# Substitutions in a nanobody against a BrnT family toxin

The target was a BrnT family toxin from Actinomycetes: MYRELVWTEASEEHIARHSVRPDQVEDAVNGRPVLALRGRHDTTEVYGATADGRHLVVILAPALDGRWYVVTARDMTSNERRAFRRKGR

The starting nanobody, numbered sequentially along its chain, was: EVQLVESGGGLVQPGGSLRLSCAASGFTISDAFMSWVRQAPGKGLEWIGRILAGGILGYNPSLQSLVTISRDNSKNTLYLQMNSLRAEDTATYYCARMDFDSGDIREYWGQGTTVTVSS

Here is the predicted structure of the unmutated complex.
Amino acid sequence: MYRELVWTEASEEHIARHSVRPDQVEDAVNGRPVLALRGRHDTTEVYGATADGRHLVVILAPALDGRWYVVTARDMTSNERRAFRRKGR
Amino acid sequence: EVQLVESGGGLVQPGGSLRLSCAASGFTISDAFMSWVRQAPGKGLEWIGRILAGGILGYNPSLQSLVTISRDNSKNTLYLQMNSLRAEDTATYYCARMDFDSGDIREYWGQGTTVTVSS
Repeated sequence: MYRELVWTEASEEHIARHSVRPDQVEDAVNGRPVLALRGRHDTTEVYGATADGRHLVVILAPALDGRWYVVTARDMTSNERRAFRRKGR
Repeated sequence: EVQLVESGGGLVQPGGSLRLSCAASGFTISDAFMSWVRQAPGKGLEWIGRILAGGILGYNPSLQSLVTISRDNSKNTLYLQMNSLRAEDTATYYCARMDFDSGDIREYWGQGTTVTVSS
């Protein structure tokens, strides 16, 4: 299911620090399997993989209009990948 | 070194207003996810709101009508405006920088500034 993501210049700058592109974020959030967990300070942590197998954590913050702002995205740690794969059984 | 210093707390009468400041150093506030959080005596932490690097605000729905977050990028300073203060708003108020770019989310906190609402 698509999630409507909101991008800002800051969002793009933050993900670029991890060599992540907006299309990879969109791919991971809308792909399967995907895991969404409640984060700190009213954020949501979305764990997903791109079609080419990159495992990302996407940090989102909600907007009043039902959209989700991209705060940042990074690669999963080894522990996060292990936990993510167990869920995908 | 990341440092956050809150100021502007003090004694205020019910119904009054107060603006808290958070002076940041060691990073550029306009590039950061910043939050305000408070802790009333004997209570847990209560999230007030946040501002994203792009300036996009979000608030705790129960406090939304009473508070306003803003920043002054030229002074590298975050603000919390509080209006119509009540005794239940007595708390230590903290600003925090959230670094979501690391695998373990890093939080940088100030020392807090205490607001006492009492007649």

All structures and changes in binding described here were computed, not measured.

## Trial 1: Met98Leu + Ile105Phe

With Met98Leu + Ile105Phe, predicted affinity fell far below that of the starting design, which remained the baseline. In the binder's CDR3 loop, Met98 had rested against target His41, while Ile105 had only grazed target Arg40 and Glu45. The variant could not be placed reliably on the toxin, and neither the branched leucine nor the bulky phenylalanine could be singled out.

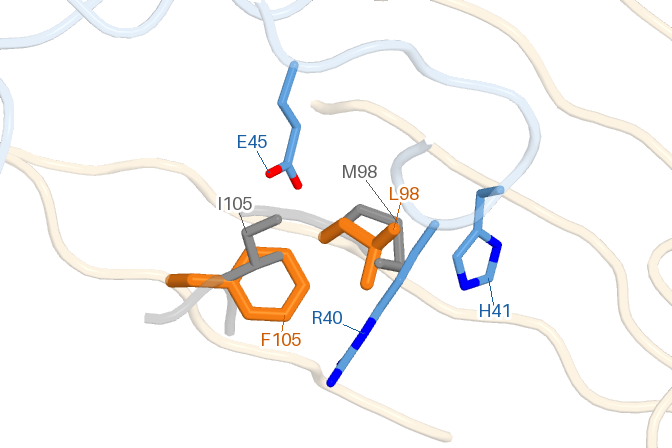
Met98Leu + Ile105Phe overlaid on the earlier pose near target Arg40, His41 and Glu45, with old side chains gray, new ones orange and target residues blue. Throughout, dashed lines are the polar contacts of just the one model drawn; the text goes by what most predictions agree on, which may be fewer bonds.

## Trial 2: Arg50Ser

Arg50Ser yielded a binder expected to grip less firmly than the baseline. Arg50, in CDR2, had donated a hydrogen bond to the backbone of target Pro62. Serine was probably too short to reach it, although the variant's binding position was uncertain.

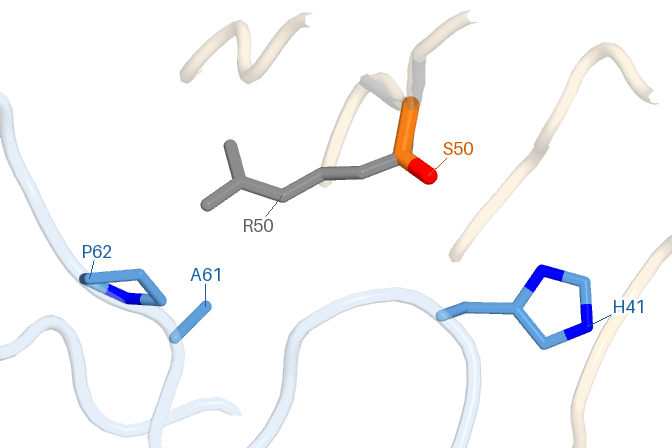
Arg50Ser overlaid on the earlier pose, beside target His41, Ala61 and Pro62.

## Trial 3: Ile56Asn

Carrying Ile56Asn, the nanobody was predicted to bind far worse than the baseline. Ile56 of CDR2 had lain against target Tyr69. No dependable complex emerged, but a polar amide, which is costly to pull out of water, was plausibly a poorer partner for that aromatic ring.

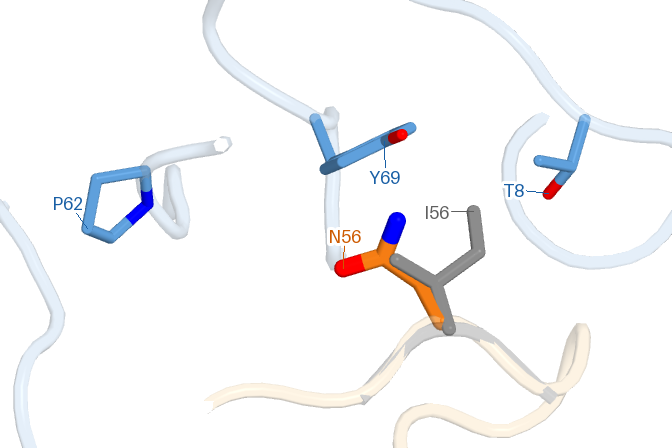
Ile56Asn overlaid on the earlier pose, beside target Thr8, Pro62 and Tyr69.

## Trial 4: Gly103Pro

The Gly103Pro variant was modelled to associate far more readily than the baseline, and replaced it. Gly103 in CDR3 had hardly reached target Arg74 and Thr77, whereas the proline ring packed against both. Binder Met98 also gained contact with target Arg40. Proline restricts the backbone where glycine leaves it flexible, so it may have steadied the loop as well as adding contact surface.

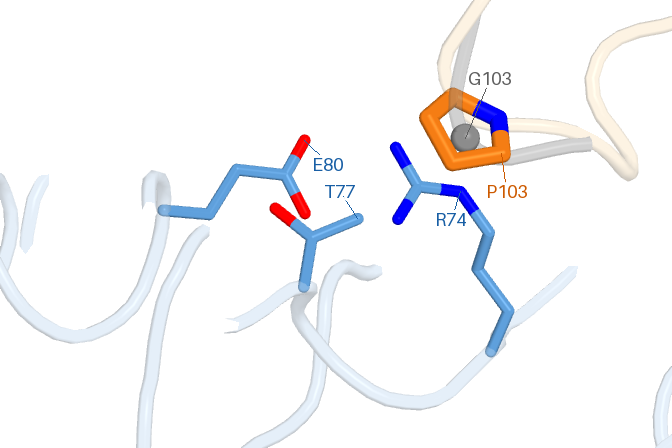
Gly103Pro with target Arg74, Thr77 and Glu80.

## Trial 5: Met98Tyr + Glu107Arg

As a result of Met98Tyr + Glu107Arg, computed affinity dropped sharply from the new baseline. In CDR3, Met98 had touched target Arg40 and His41, and Glu107 had formed a salt bridge with that same arginine. The variant had no trustworthy pose. Reversing the charge likely turned attraction into repulsion, though the larger tyrosine may also have interfered.

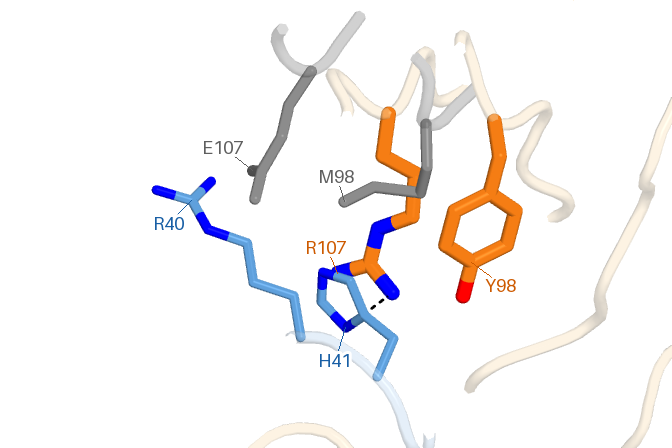
Met98Tyr + Glu107Arg with target Arg40 and His41.

## Trial 6: Arg50Leu + Gly54Val

Arg50Leu + Gly54Val, both in CDR2, gave a looser predicted grip than the baseline. Val54 packed against target Thr8, which glycine had only brushed, but Leu50 could not keep the hydrogen bond to target Pro62. Binder Phe33 also lost contact with target His41 and Thr43, as did binder Leu52 with target Ala61. These losses apparently outweighed the new packing.

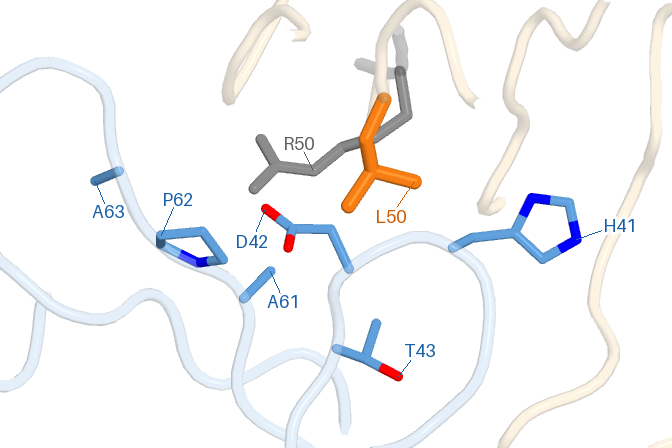
Arg50Leu among target His41, Asp42, Thr43, Ala61 and Pro62.

## Trial 7: Pro103Glu

With Pro103Glu, the nanobody was expected to bind worse than the baseline. Glutamate still leaned on target Thr77 but no longer on target Arg74, and it formed no salt bridge there despite the opposite charge. Binder Asp101 also lost its hydrogen bond to target His18, consistent with proline helping to position its neighbors.

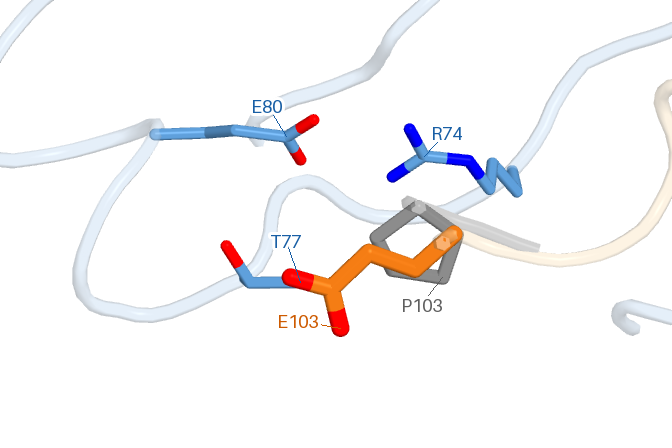
Pro103Glu with target Arg74, Thr77 and Glu80.

## Trial 8: Arg50Met + Phe100Gln

The Arg50Met + Phe100Gln variant was predicted to associate much less readily than the baseline. Phe100 of CDR3 had covered a largely nonpolar patch formed by target Thr43, Ile59 and Val71. Glutamine would suit that surface poorly, and methionine could not replace arginine's hydrogen bond to target Pro62. Either loss could have mattered, and the model settled on no clear arrangement.

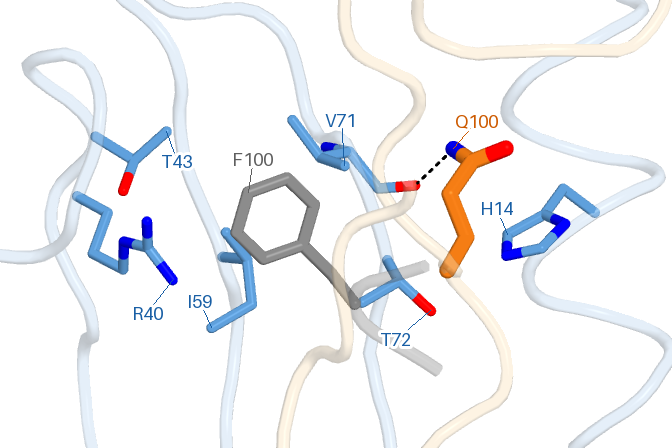
Phe100Gln near target Thr43, Ile59 and Val71.

## Trial 9: Asp101Thr + Pro103Thr

Asp101Thr + Pro103Thr lowered modelled affinity far below the baseline. Binder Asp101 had made a salt bridge with target Arg17 and hydrogen bonds with target His18 and Thr72. The pair removed both that charge and the proline ring beside target Arg74 and Thr77. Both losses probably hurt, but the complex was too uncertain to inspect.

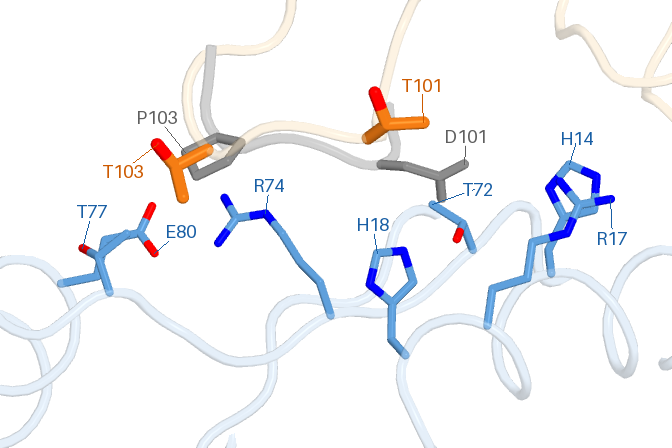
Asp101Thr + Pro103Thr with target Arg17, His18, Thr72, Arg74 and Thr77.

## Trial 10: Arg50Lys

Arg50Lys yielded a binder predicted to hold on about as firmly as the baseline. Lysine kept the hydrogen bond to the backbone of target Pro62 and added a salt bridge with target Asp42. The backbones of binder Leu57 and target Leu64 also formed a hydrogen bond. Another long, positive side chain thus seemed acceptable, but the extra contacts brought no clear benefit, and arginine stayed.

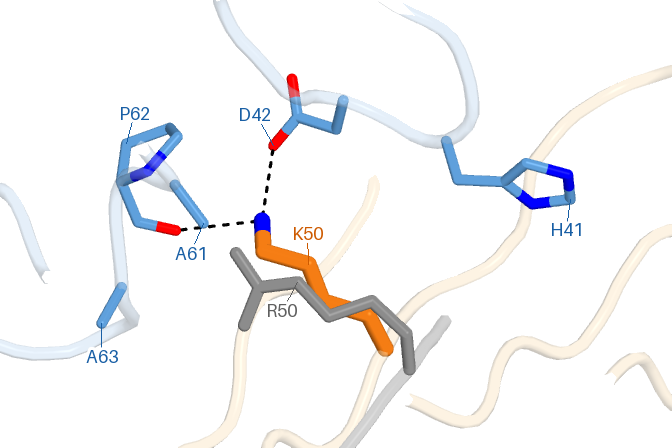
Arg50Lys with target His41, Asp42 and Pro62.

## Trial 11: Gly54Ala + Ile105Thr

Carrying Gly54Ala + Ile105Thr, the nanobody was computed to bind better than the baseline, and both substitutions were carried forward alongside Pro103. The new methyl group of Ala54 met target Tyr69. Thr105 packed against target Arg40, as isoleucine had by this stage, and added a hydrogen bond to it involving the backbone.

Binder Met98 lost its packing with target Arg40, as did binder Asp101 with target Thr72. The gains seemed to outweigh this, though neither substitution could be credited alone.

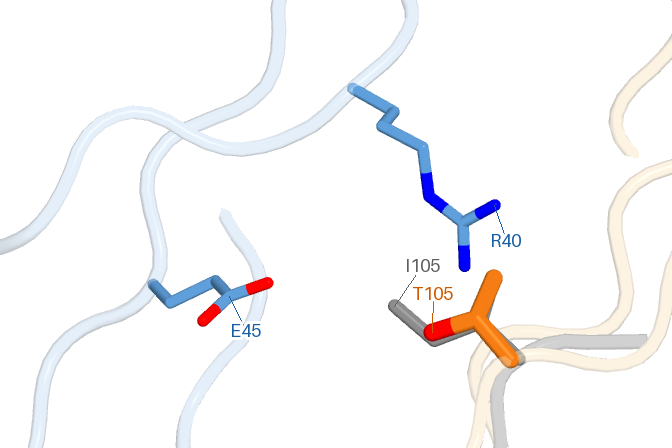
Ile105Thr with target Arg40 and Glu45.

## Trial 12: Phe100Trp

As a result of Phe100Trp, predicted affinity fell steeply from the updated baseline. Tryptophan kept the contacts with target Thr43, Ile59 and Val71 and also reached target Arg40, against which binder Glu107 now packed too. These contacts did not explain the drop, though the larger ring may have fitted awkwardly.

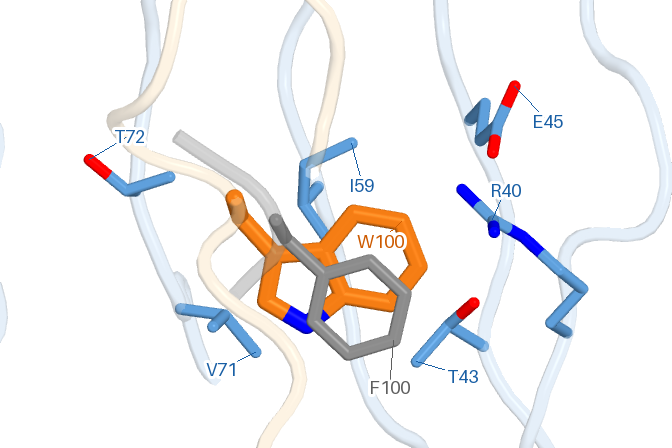
Phe100Trp among target Arg40, Thr43, Ile59 and Val71.

## Trial 13: Ser102Thr + Thr105Leu

Ser102Thr + Thr105Leu produced a much weaker modelled grip than the baseline. Binder position 102 remained at the fringe of target Arg74, while Leu105 gave up threonine's hydrogen bond and packing with target Arg40. Among other shifts, binder Ile56 lost packing with target Ala63, and binder Asp101 with target His18. The contacts suggested leucine as the larger problem, but it was not tested alone.

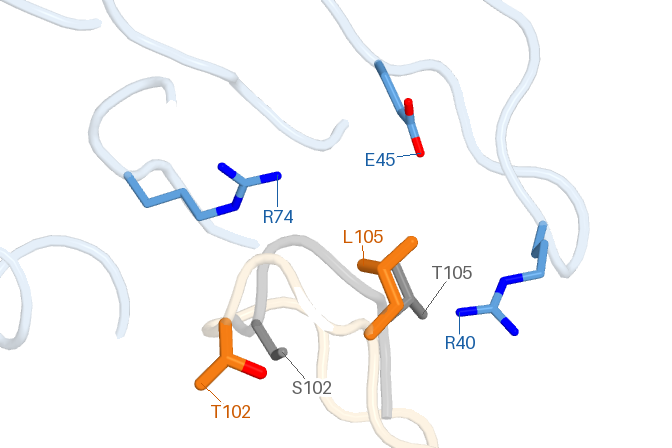
Ser102Thr + Thr105Leu with target Arg40, Glu45 and Arg74.

## Trial 14: Ser35His + Pro103Ile

With Ser35His + Pro103Ile, the nanobody was predicted to bind far worse than the baseline. Ser35 in CDR1 had nestled against target His41 and hydrogen-bonded to it. Histidine may have crowded that spot, while isoleucine lacked proline's constraint beside target Arg74 and Thr77. Without a reliable pose, both ideas remained conjecture.

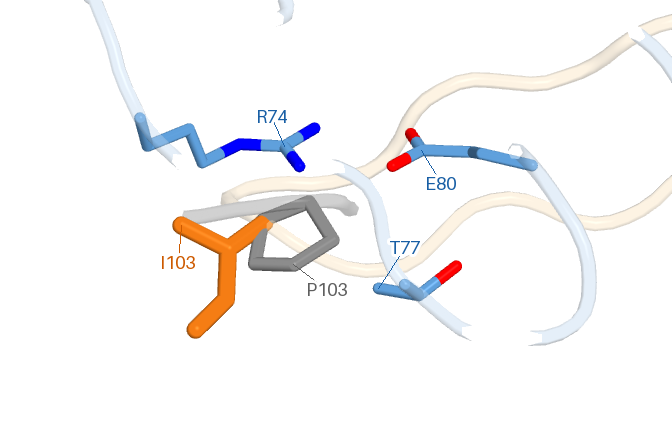
Pro103Ile with target Arg74, Thr77 and Glu80.

## Trial 15: Ile56Pro + Pro103Asp

The Ile56Pro + Pro103Asp variant was expected to associate far less readily than the baseline. Pro56 preserved contact with target Ala63 and Tyr69, but binder Leu52 and Ala54 both came away from that tyrosine, and Leu52 also left target Ala61. Asp103 made no lasting contact in place of proline's packing. Both loops were probably disturbed, despite some new packing around target Arg40 and His41.

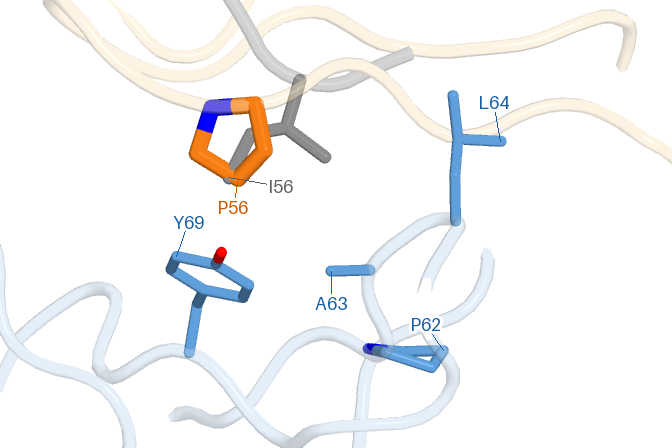
Ile56Pro with target Pro62, Ala63, Leu64 and Tyr69.

## Trial 16: Arg50His + Phe100Glu

Following Arg50His + Phe100Glu, computed affinity sank far below the baseline. Binder Arg50 had by now paired with target Asp42 as well as bonding to target Pro62, a role that the shorter, mostly neutral histidine was unlikely to fill. Glutamate would have brought a charge to target Thr43, Ile59 and Val71, where phenylalanine had sat. The variant's placement was unresolved.

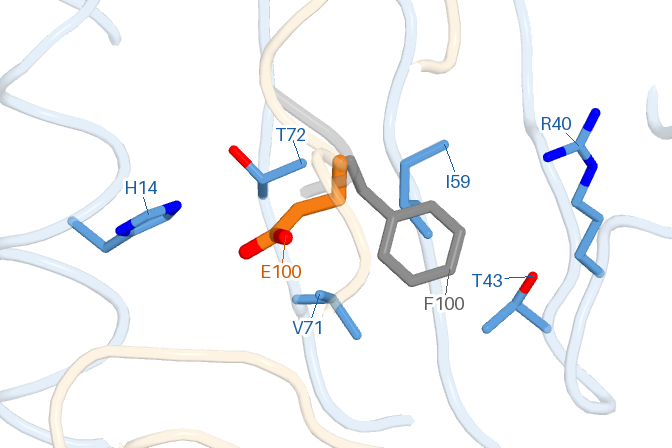
Phe100Glu near target Thr43, Ile59 and Val71.

## Trial 17: Glu107Gly

Glu107Gly yielded a binder predicted to grip far less firmly than the baseline. The salt bridge with target Arg40 vanished, and glycine made no stable contact of its own. Binder Thr105 also stopped packing against that arginine, although binder Phe100 began to. This single substitution suggested that the charge pair mattered, with added loop flexibility as a possible further cost.

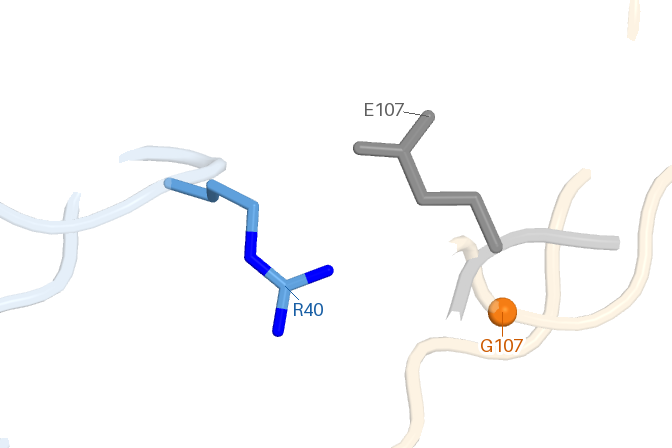
Glu107Gly with target Arg40.

## Trial 18: Pro103Trp + Glu107Asp

Carrying Pro103Trp + Glu107Asp, the nanobody was modelled to bind much worse than the baseline. Asp107 kept the salt bridge with target Arg40. Trp103 lay against target Thr77 but lost target Arg74, and binder Asp101 no longer packed against target His18. Losing proline was a likely cause, although the shorter acid could have contributed.

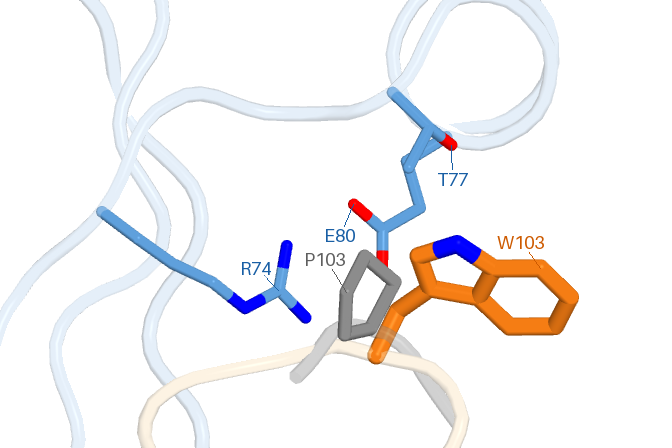
Pro103Trp with target Arg74, Thr77 and Glu80.

## Trial 19: Met98Ser

The Met98Ser variant was predicted to associate less readily than the baseline and was not kept. Serine traded methionine's packing against target His41 for a hydrogen bond, and binder Glu107 also bonded to that histidine. The polar contacts apparently did not make up for losing a long, pliable, nonpolar side chain.

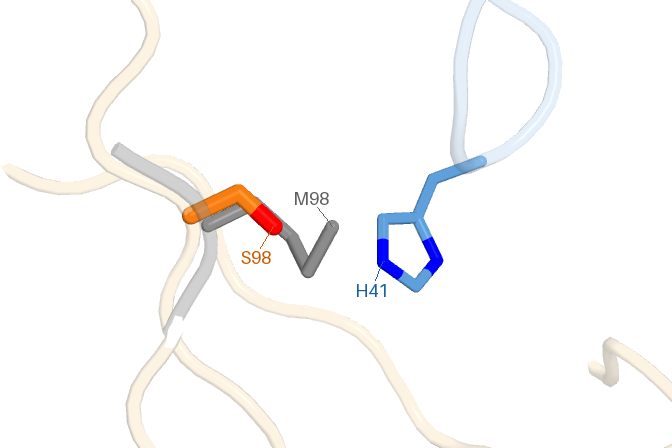
Met98Ser with target His41.

## The resulting design

The best design carried Gly54Ala + Gly103Pro + Ile105Thr. It had a confidently modelled interface and was predicted to bind far better than the starting nanobody.

Its sequence was: EVQLVESGGGLVQPGGSLRLSCAASGFTISDAFMSWVRQAPGKGLEWIGRILAAGILGYNPSLQSLVTISRDNSKNTLYLQMNSLRAEDTATYYCARMDFDSPDTREYWGQGTTVTVSS

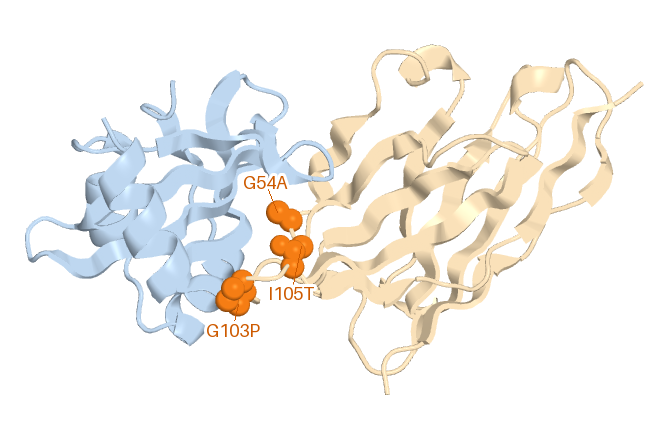
The whole final complex, with the target pale blue, the binder pale orange and the side chains that differ from the start as orange spheres.

## What this target wants from a binder

In CDR3, the predictions favored Phe100 on the target's Thr43, Ile59 and Val71 patch, a rigid Pro103 against target Arg74 and Thr77, and an acidic Glu107 opposite target Arg40. Target His41 was better served by the packing of binder Met98 than by a serine hydrogen bond. Binder Asp101 supplied an acid for target His14, Arg17 and His18, and the small, polar binder residues Ser35 and Thr105 met target His41 and Arg40 respectively, but these three positions were changed only in pairs.

In CDR2, the predictions favored a long, positive arginine or lysine at position 50, near target Asp42 and Pro62. Target Tyr69 was surrounded by the binder's nonpolar Leu52, Ala54 and Ile56, with the clearest evidence for Ile56.

The substitutions to avoid, on these predictions, were those that replaced the binder's Pro103, removed the charge at 50 or 107, made 56 or 98 polar, or enlarged Phe100. Variants with a polar residue at 100 also fared poorly, though each had lost Arg50 too. Extra contacts alone did not ensure better predicted binding.